User: The target is a methyltransferase domain-containing protein.

Target sequence: MDVAQAYGNVSDLYISLFGTPEKVDPDDLAFIGRHLSGRVLDLGCGPGHLSVYLRSLGADVTGIDLVPAFIDHARKTAPEIDFRVGSMDRLDVSQVDGILSWYSLIHRSPGEIDAVLAEFRRVLKPGGTLVVGFFGFTDGDEVSAFDHRVTTAWSWPAGEMAARLERAGFTGIDRDEREGGRPGRPHTAIAAKAV

Starting nanobody, numbered sequentially like the target: QVQLVESGGGLVQPGGSLRLSCAASGFTISDAVMGWYRQAPGKQRELVARFSFTMGAKYADSVKGRFTISGDNAKNTVYLQMNSLKPEDTAVYYCNALVGDRSAEGYIDDYWGQGTQVTVSS

The two are predicted to dock like this:
């Protein structure tokens, strides 16, 4: 299934539930804000809520998402921010200070991740910072698939994602993990520097 | 603990009106997408109306112009005003809430009430 098509079909629902910074856990906003500054790409920006947040902190932000409806919303909400319809698989920019990838890799299988991380490394300046947020593990220590409302998503033990980041030319500098509750799912965020 | 409690169902003659209420607890309706679904005997459950404070209301074609969904933040309650009722509106009406996970973006919790019967007959 095409992820962009699947999200296009439910874009109003996602905008209603996730479309402002106030709908994001404050600890996640703090994690993102303390690690990202300067020229930042918000990759898989959805309706643009985290781009707005980073801009409010003074970052020079470009938001990119495959889903046209999300970008249309983002542009109406924050016309001063550069929002583009595009893929994170081939980025037209380079030498940026930061990348945010917040729940934007969750639909990529373990076999698809390394190419995307390599593209992130290519685009970042040496010493630039990547922040990734993703579903943590639920019932084990292995990468696993689960039935997400939109399409298949993947949960990662933090150590497995960290190992992939290291192979792609990053070194971890910060990590936050939260156990999922009923009904929530576990959450992990990693900040890593390009080496 | 999330709860959705429906009320306001009953027996009404064709052309009449009813107002359904759904009182929510365990979350704030302004953080949710609220909806009313209905299920007639032998049929699949179908969307009647959907509401969020961000995107407003949307309606199934079969009820557009006759039904109005609205929310009251102060009472944490969603209403369905049903006017010009027809026998084909007879069903159990269910309140639904979709609540986003603040920490695991994109994960959506789905909650249902127990339902309230609406019967439209002479």
């Amino acid at each position: 299934m095409d992820v962009a098509q699947a999200y296009g079909n439910v874009s109003d629902l996602y905008i209603s539930l996730f479309g402002t910074p106030e709908k994001v856990d404050p600890d996640d906003l703090a994690f993102i804000g303390r690690h990202l500054s300067g020229r930042v790409l918000d990759l898989g920006c959805g309706p643009g809520h985290l781009s707005v947040y980073l801009r409010s902190l003074g970052a020079d932000v470009t938001g990119i998402d495959l889903v046209p409806a999300f970008i249309d919303h983002a542009r109406k909400t924050a016309p001063e921010i550069d929002f583009r319809v595009g893929s994170m698989d081939r980025l037209d920019v380079s030498q940026v200070d930061g990348i945010l990838s917040w729940y934007s890799l969750i639909h990529r299988s373990p076999g698809e991740i390394d190419a995307v991380l390599a593209e992130f490394r290519r685009v970042l300046k040496p010493g630039g910072t990547l922040v990734v947020g993703f579903f943590g593990f639920t019932d084990g220590d292995e990468v696993s698939a689960f039935d997400h409302r939109v399409t298949t998503a993947w949960s990662w033990p933090a150590g497995e994602m960290a190992a992939r980041l290291e192979r792609a030319g990053f070194t971890g500098i910060d990590r936050d993990e939260r156990e999922g509750g009923r009904p929530g799912r576990p959450h992990t965020a990693i900040a890593a520097k390009a080496v | 603990q999330v709860q959705l409690v429906e009320s306001g169902g009953g027996l009404v003659q064709p052309g009449g009106s009813l107002r359904l209420s759904c009182a929510a607890s365990g979350f704030t309706i302004s953080d949710a997408v609220m909806g009313w679904y209905r299920q007639a005997p032998g049929k699949q459950r179908e969307l009647v109306a959907r509401f969020s404070f961000t995107m407003g209301a949307k309606y199934a074609d079969s009820v557009k112009g006759r039904f109005t969904i609205s929310g009251d933040n102060a009472k944490n309650t969603v209403y369905l005003q049903m006017n010009s009722l027809k026998p084909e509106d007879t069903a159990v009406y269910y309140c639904n809430a979709l609540v986003g996970d603040r920490s695991a973006e994109g994960y959506i919790d789905d909650y249902w009430g127990q339902g309230t019967q609406v019967t439209v007959s002479s």

Advisor: All structures and binding effects here are computed, and only experiments could confirm them.

User: Evaluate S103M: better binder, worse binder, or equivalent?

Advisor: A worse binder, by prediction. In CDR3, S103 hydrogen-bonds to target D25 and R178, while its backbone bonds to target Y103 and H187. Methionine keeps only the association with R178, through packing and a backbone bond. A small hydroxyl probably suits this polar spot better than a long, greasy chain. The starting design remains the incumbent.

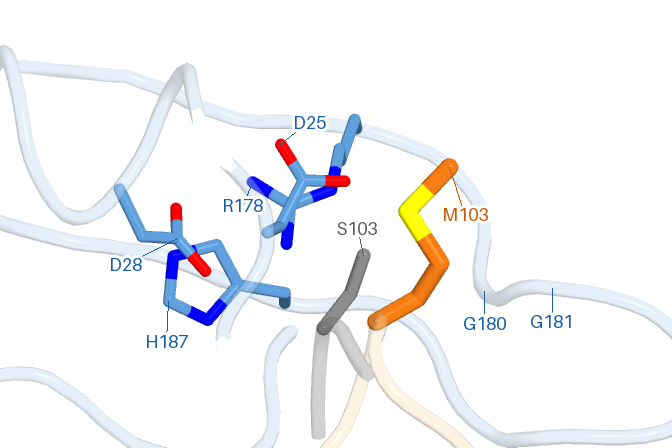
S103M near target D25, R178 and H187, with the old side chain gray, the new one orange and target residues blue. Throughout, dashed lines are the polar contacts of just the one model drawn; the discussion ignores those that don't recur across predictions.

User: Could you say whether D109Y is a favourable change for binding?

Advisor: Yes, it is predicted to be favourable. D109, in CDR3, rests against target P183. Tyrosine keeps that contact and adds a hydrogen bond to the backbone of target G184. Elsewhere, binder S103 gains a backbone bond to target R178, and binder E105 bonds to target W102. An aromatic ring is plausibly a better partner for proline than a carboxylate is. This mutant becomes the incumbent.

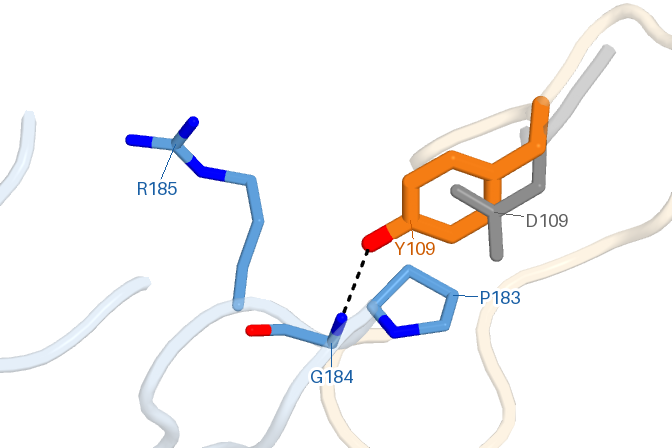
D109Y beside target P183, G184 and R185.

User: Judge the T54E mutant: does binding drop?

Advisor: No, predicted binding holds steady. This CDR2 position trades its contact with target S16 for a salt bridge to target K23. Charge pairs at a surface often barely repay the cost of shedding water, which may explain the even exchange. The incumbent keeps T54.

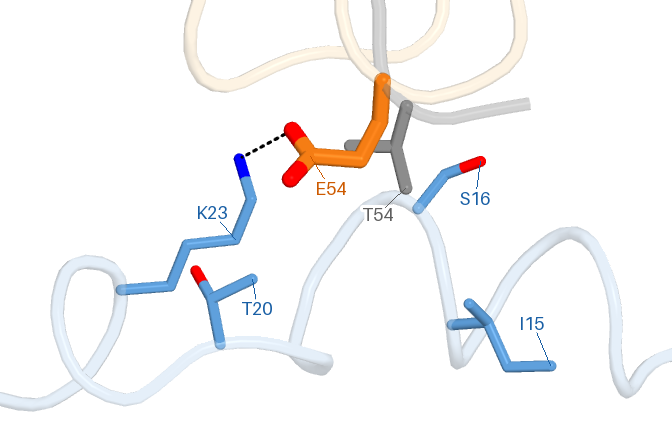
T54E with target S16 and K23.

User: Would the nanobody bind better or worse after T54V+L98I+G106S+Y107R?

Advisor: Much worse, according to the prediction. V54 still meets target S16, but in CDR3, I98 holds target L13 without reaching R149. S106 touches target F135 and loses the backbone bonds glycine makes to target Y14 and H148. Y107 lies against target F135, F146 and R185, whereas arginine gives those up and brings its positive charge near target R178. Repulsion and lost backbone bonds are both plausible causes, though no single replacement can be blamed. None is kept.

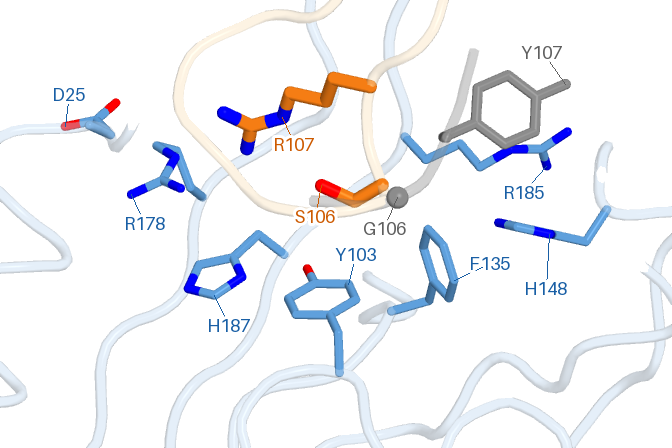
Y107R and G106S among target F135, H148, R178 and R185.

User: Evaluate D101Y: better, worse, or equivalent?

Advisor: The prediction is a worse binder. D101, in CDR3, touches target G184 and hydrogen-bonds to the backbone of R185. Tyrosine abandons both for target P183, and the neighbouring binder residues S103, A104 and E105 also shed contacts. The short carboxylate seems to pin the loop in a way the ring cannot, so D101 stays.

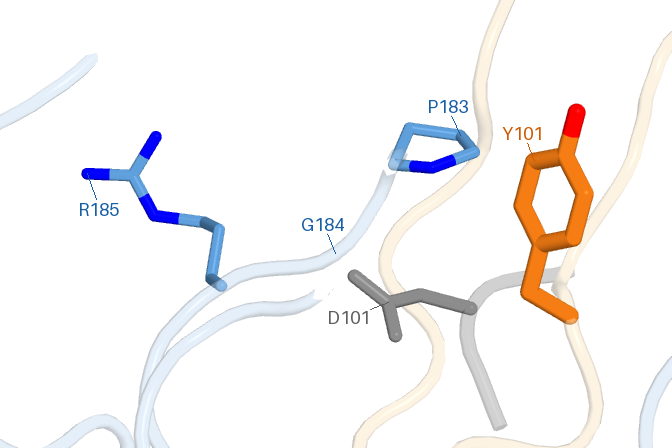
D101Y next to target P183, G184 and R185.

User: Is V33A+V99I+D101E+E105R a favourable change?

Advisor: No, it is predicted to be strongly unfavourable. In CDR1, alanine only grazes target L13 and L17, which V33 contacts properly. Position 99 contributes little before or after, and E101 loses the bond to the target R185 backbone. R105 leaves target F18, W102 and Y103 for a salt bridge with target D42 and contacts with G44, C45, H49 and L50. These new partners apparently fail to offset the combined losses, and the incumbent stands.

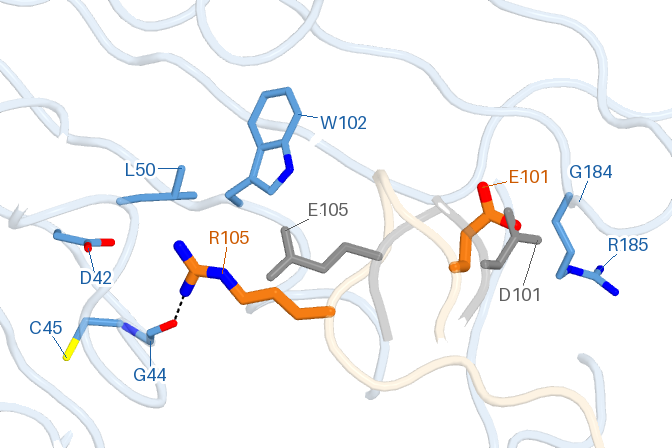
E105R and D101E with target D42, G44, W102 and R185.

User: Judge E105G+Y109D: does binding drop?

Advisor: Yes, it is expected to drop. E105 nestles among target F18, W102 and Y103 and hydrogen-bonds to H49 and W102, while glycine leaves that pocket nearly empty. D109 retains the contact with target P183 and even the bond to G184, so that bond does not require tyrosine. The vacated pocket is the more visible loss, but the ring at 109 goes at the same time. Neither replacement is adopted.

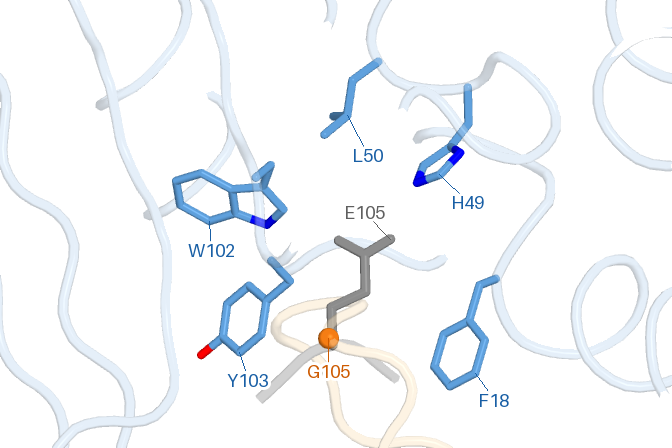
E105G amid target F18, H49, W102 and Y103.

User: Would it bind better or worse with A104V+E105G?

Advisor: Worse, in the prediction. V104 keeps alanine's contacts with target Y103, F135 and R185 and adds H187, but G105 merely brushes target Y103. Since Y109 is present this time, the result strengthens the suspicion that position 105 needs a side chain, although valine's own effect is unknown. The incumbent is unchanged.

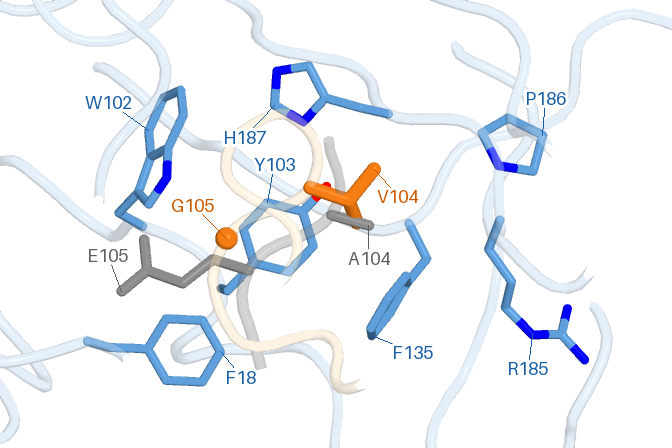
A104V and E105G with target W102, Y103, F135 and H187.

User: Evaluate T28S+T54D+R102P+I108V: better, worse, or equivalent?

Advisor: Worse, as modelled. Position 28 in CDR1 has no lasting target contact either way. D54 swaps target S16 for a salt bridge to K23, while binder D31 loses its own bridge to that lysine. P102 engages target D25 more closely than arginine does. V108 keeps target L17, F18 and R149 but lacks isoleucine's contacts with L13 and Y14. These mixed shifts identify no single cause, and the set is discarded.

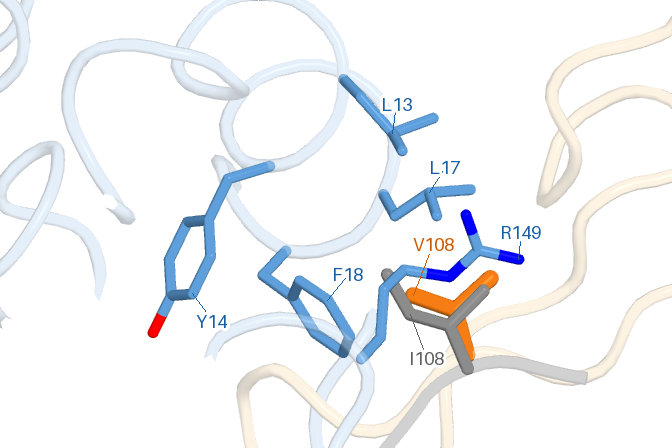
I108V against target L13, Y14, L17, F18 and R149.

User: Could you say whether S52D favours binding?

Advisor: It is predicted to be neutral. At this CDR2 position, aspartate hydrogen-bonds to target S16 just as serine does, though binder T54 slips away from S16. One small polar group appears to stand in for another, and the incumbent retains S52.

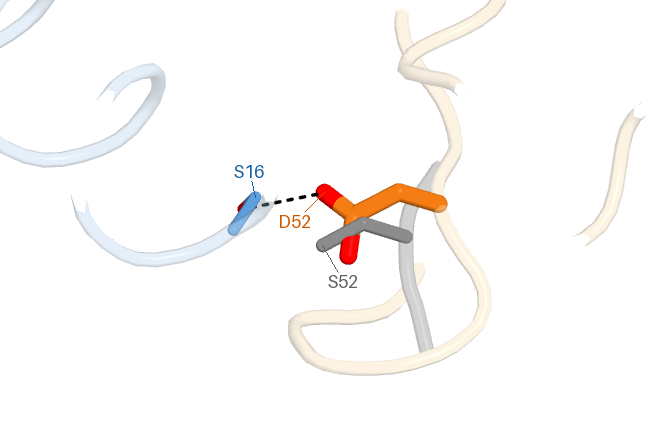
S52D beside target S16.

User: Judge L98I+A104V+G106Y+D110I: does binding drop?

Advisor: Yes, predicted binding drops sharply. I98 again lets go of target R149, and V104 again adds target H187. Y106 lies against target Y14, F18 and Y103, keeping the backbone bond to H148 but not the one to Y14. I110 still touches target R149 but cannot form aspartate's salt bridge. Binder E105 and I108 also lose hold of target F18 and L13, respectively. The extra hydrophobic bulk may disturb the loop's fit while sacrificing polar anchors, and nothing is carried forward.

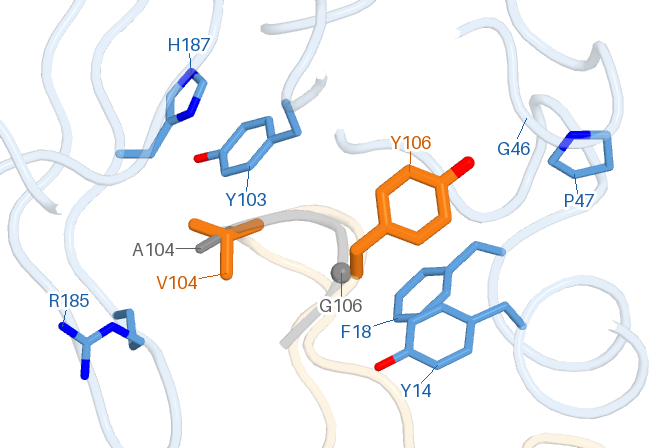
G106Y and A104V near target Y14, F18, Y103 and H187.

User: Would it bind better or worse after L98E+I108V?

Advisor: Better, by prediction. E98 preserves leucine's contact with target L13 and turns a simple contact with R149 into a salt bridge, joining binder D110 at that arginine. V108 releases target L13 but keeps Y14, L17, F18 and R149. The charge pairing is the likelier source of the gain, though the two replacements are not separated. Both enter the incumbent.

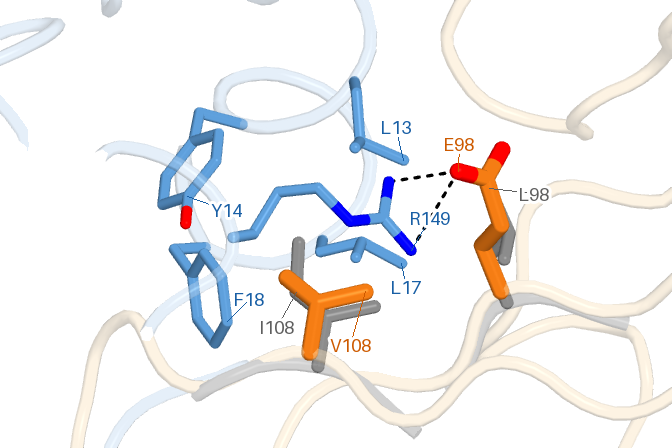
I108V and L98E with target L13, L17, F18 and R149.

User: Evaluate A32S+S52G+T54E+E105Y: better, worse, or equivalent?

Advisor: A better binder is predicted. Position 32 in CDR1 only skims target L17 before and after, G52 gives up the bond to target S16, and E54 hardly reaches S16. Y105 sits among target F18, W102 and Y103, keeps the hydrogen bond to H49, and exchanges the one to W102 for one to the F18 backbone. Binder V108 also picks up target L13. A hydroxyl-tipped ring plausibly suits this aromatic pocket, but the gain belongs to the whole set, which joins the incumbent.

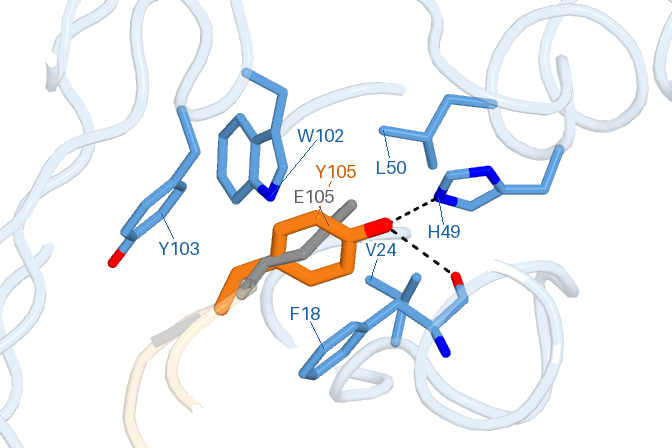
E105Y surrounded by target F18, H49, W102 and Y103.

User: Is G100A+Y105G+Y107G+Y109D favourable?

Advisor: No, the prediction is strongly unfavourable. A100 makes firmer contact with target L17 and F18, but CDR3 loses three rings. G105 vacates the aromatic pocket, G107 gives up target F135, F146, H148 and R185, and D109 scarcely reaches target P183 and G184. The salt bridges from binder D31 to target K23 and binder K58 to target D12 disappear too. The tyrosines probably matter collectively, and the incumbent keeps them.

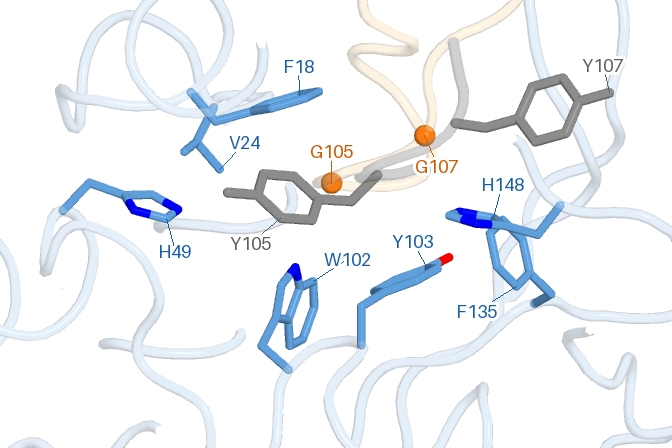
Y105G and Y107G with target F18, W102, Y103 and F135.

User: Judge S32Y+M55S: does binding drop?

Advisor: Yes, it is predicted to fall steeply. In the incumbent, S32 lightly touches target L17 and M55, in CDR2, leans on target S16. The mutant cannot be placed reliably on the target, so there are no new contacts to explain the result. Crowding at 32 and lost packing at 55 are only guesses. Both replacements are dropped.

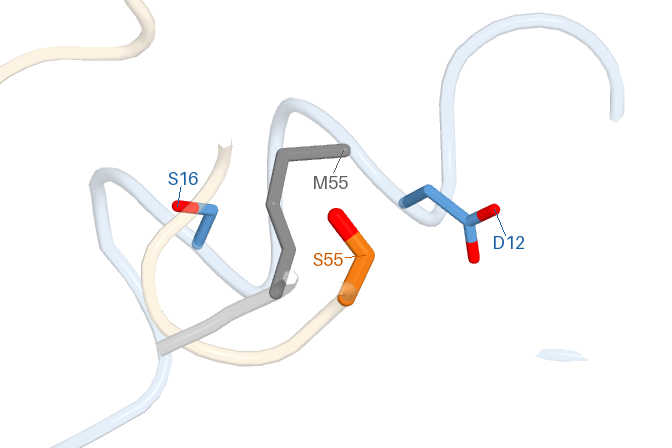
M55S near target D12 and S16, with the mutant laid onto the earlier design's pose.

User: Would it bind better or worse with G106V?

Advisor: Far worse, as modelled. The backbone of G106 hydrogen-bonds to target Y14 and H148, whereas valine just presses against Y14. Binder Y105 also loses its bonds to target F18 and H49, and binder S103 its bond to the R185 backbone. This lone replacement suggests that the loop needs glycine's small size or flexibility here, which fits the poor showing of the mutants containing S106 and Y106. Glycine stays.

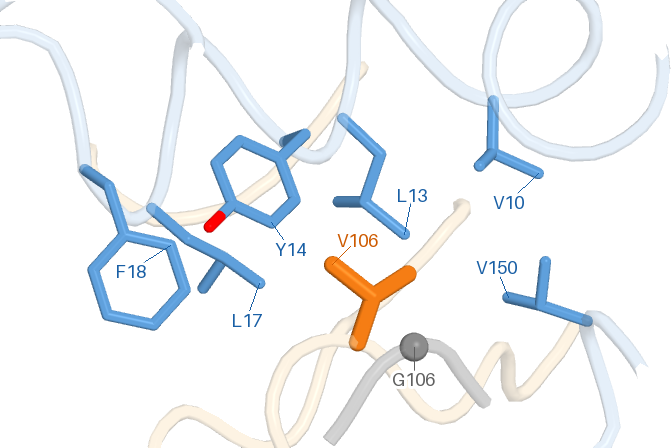
G106V near target Y14, L17 and F18, with the old binder laid onto the new pose.

User: Evaluate E98L+Y109D: better, worse, or equivalent?

Advisor: A much worse binder is predicted. Both positions return to their starting residues. L98 touches target L13 and R149 without the salt bridge, and D109 touches target P183 without the bond to G184. Binder V108 also loses target L13. The result supports the value of E98 and Y109 as a pair, and the incumbent keeps both.

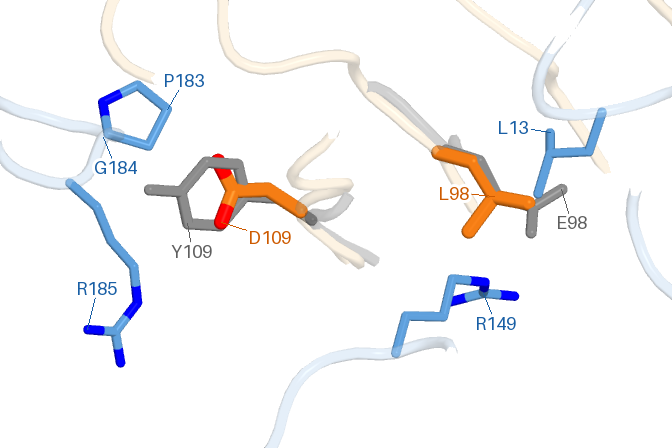
E98L and Y109D with target L13, R149, P183 and G184.

User: Which design is best overall, and what does this target want?

Advisor: The best carries A32S+S52G+T54E+L98E+E105Y+I108V+D109Y. It is predicted to bind far better than the start, with a confidently modelled interface.

Its sequence: QVQLVESGGGLVQPGGSLRLSCAASGFTISDSVMGWYRQAPGKQRELVARFGFEMGAKYADSVKGRFTISGDNAKNTVYLQMNSLKPEDTAVYYCNAEVGDRSAYGYVYDYWGQGTQVTVSS

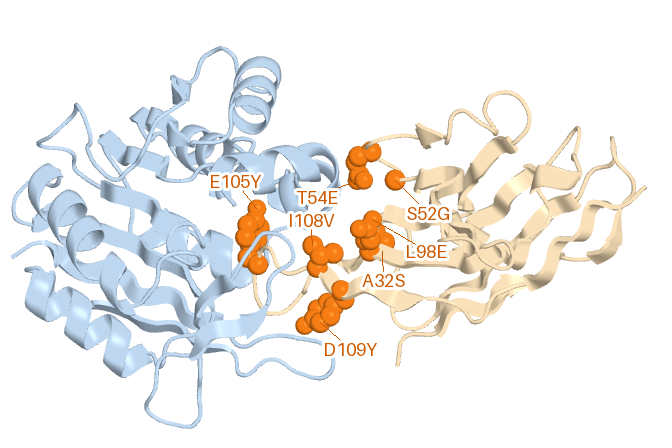
The final complex, with the target pale blue, the binder pale orange and side chains that differ from the start as orange spheres.

The predictions favour an interface carried by CDR3. They prefer tyrosines at binder 105, in the pocket of target F18, H49, W102 and Y103; at 107, against target F135 and F146; and at 109, beside target P183. A compact hydrophobic residue at 108 covers target L13, Y14, L17 and F18, while acids at 98 and 110 pair with target R149. Many of these preferences rest on combined replacements.

Single replacements support keeping binder G106 for its close backbone approach, and the short, polar D101 and S103 for hydrogen bonds around target R178 and R185. Outside CDR3, binder V33 and M55 supply packing, and D31 and K58 pair with target K23 and D12, while positions 52 and 54 appear tolerant.

The predictions argue against a side chain at 106, large hydrophobic residues at 101 or 103, and stripping away the tyrosines. More tentatively, they also disfavour arginine at 105 or 107, and combining a bulky residue at 32 with a small one at 55.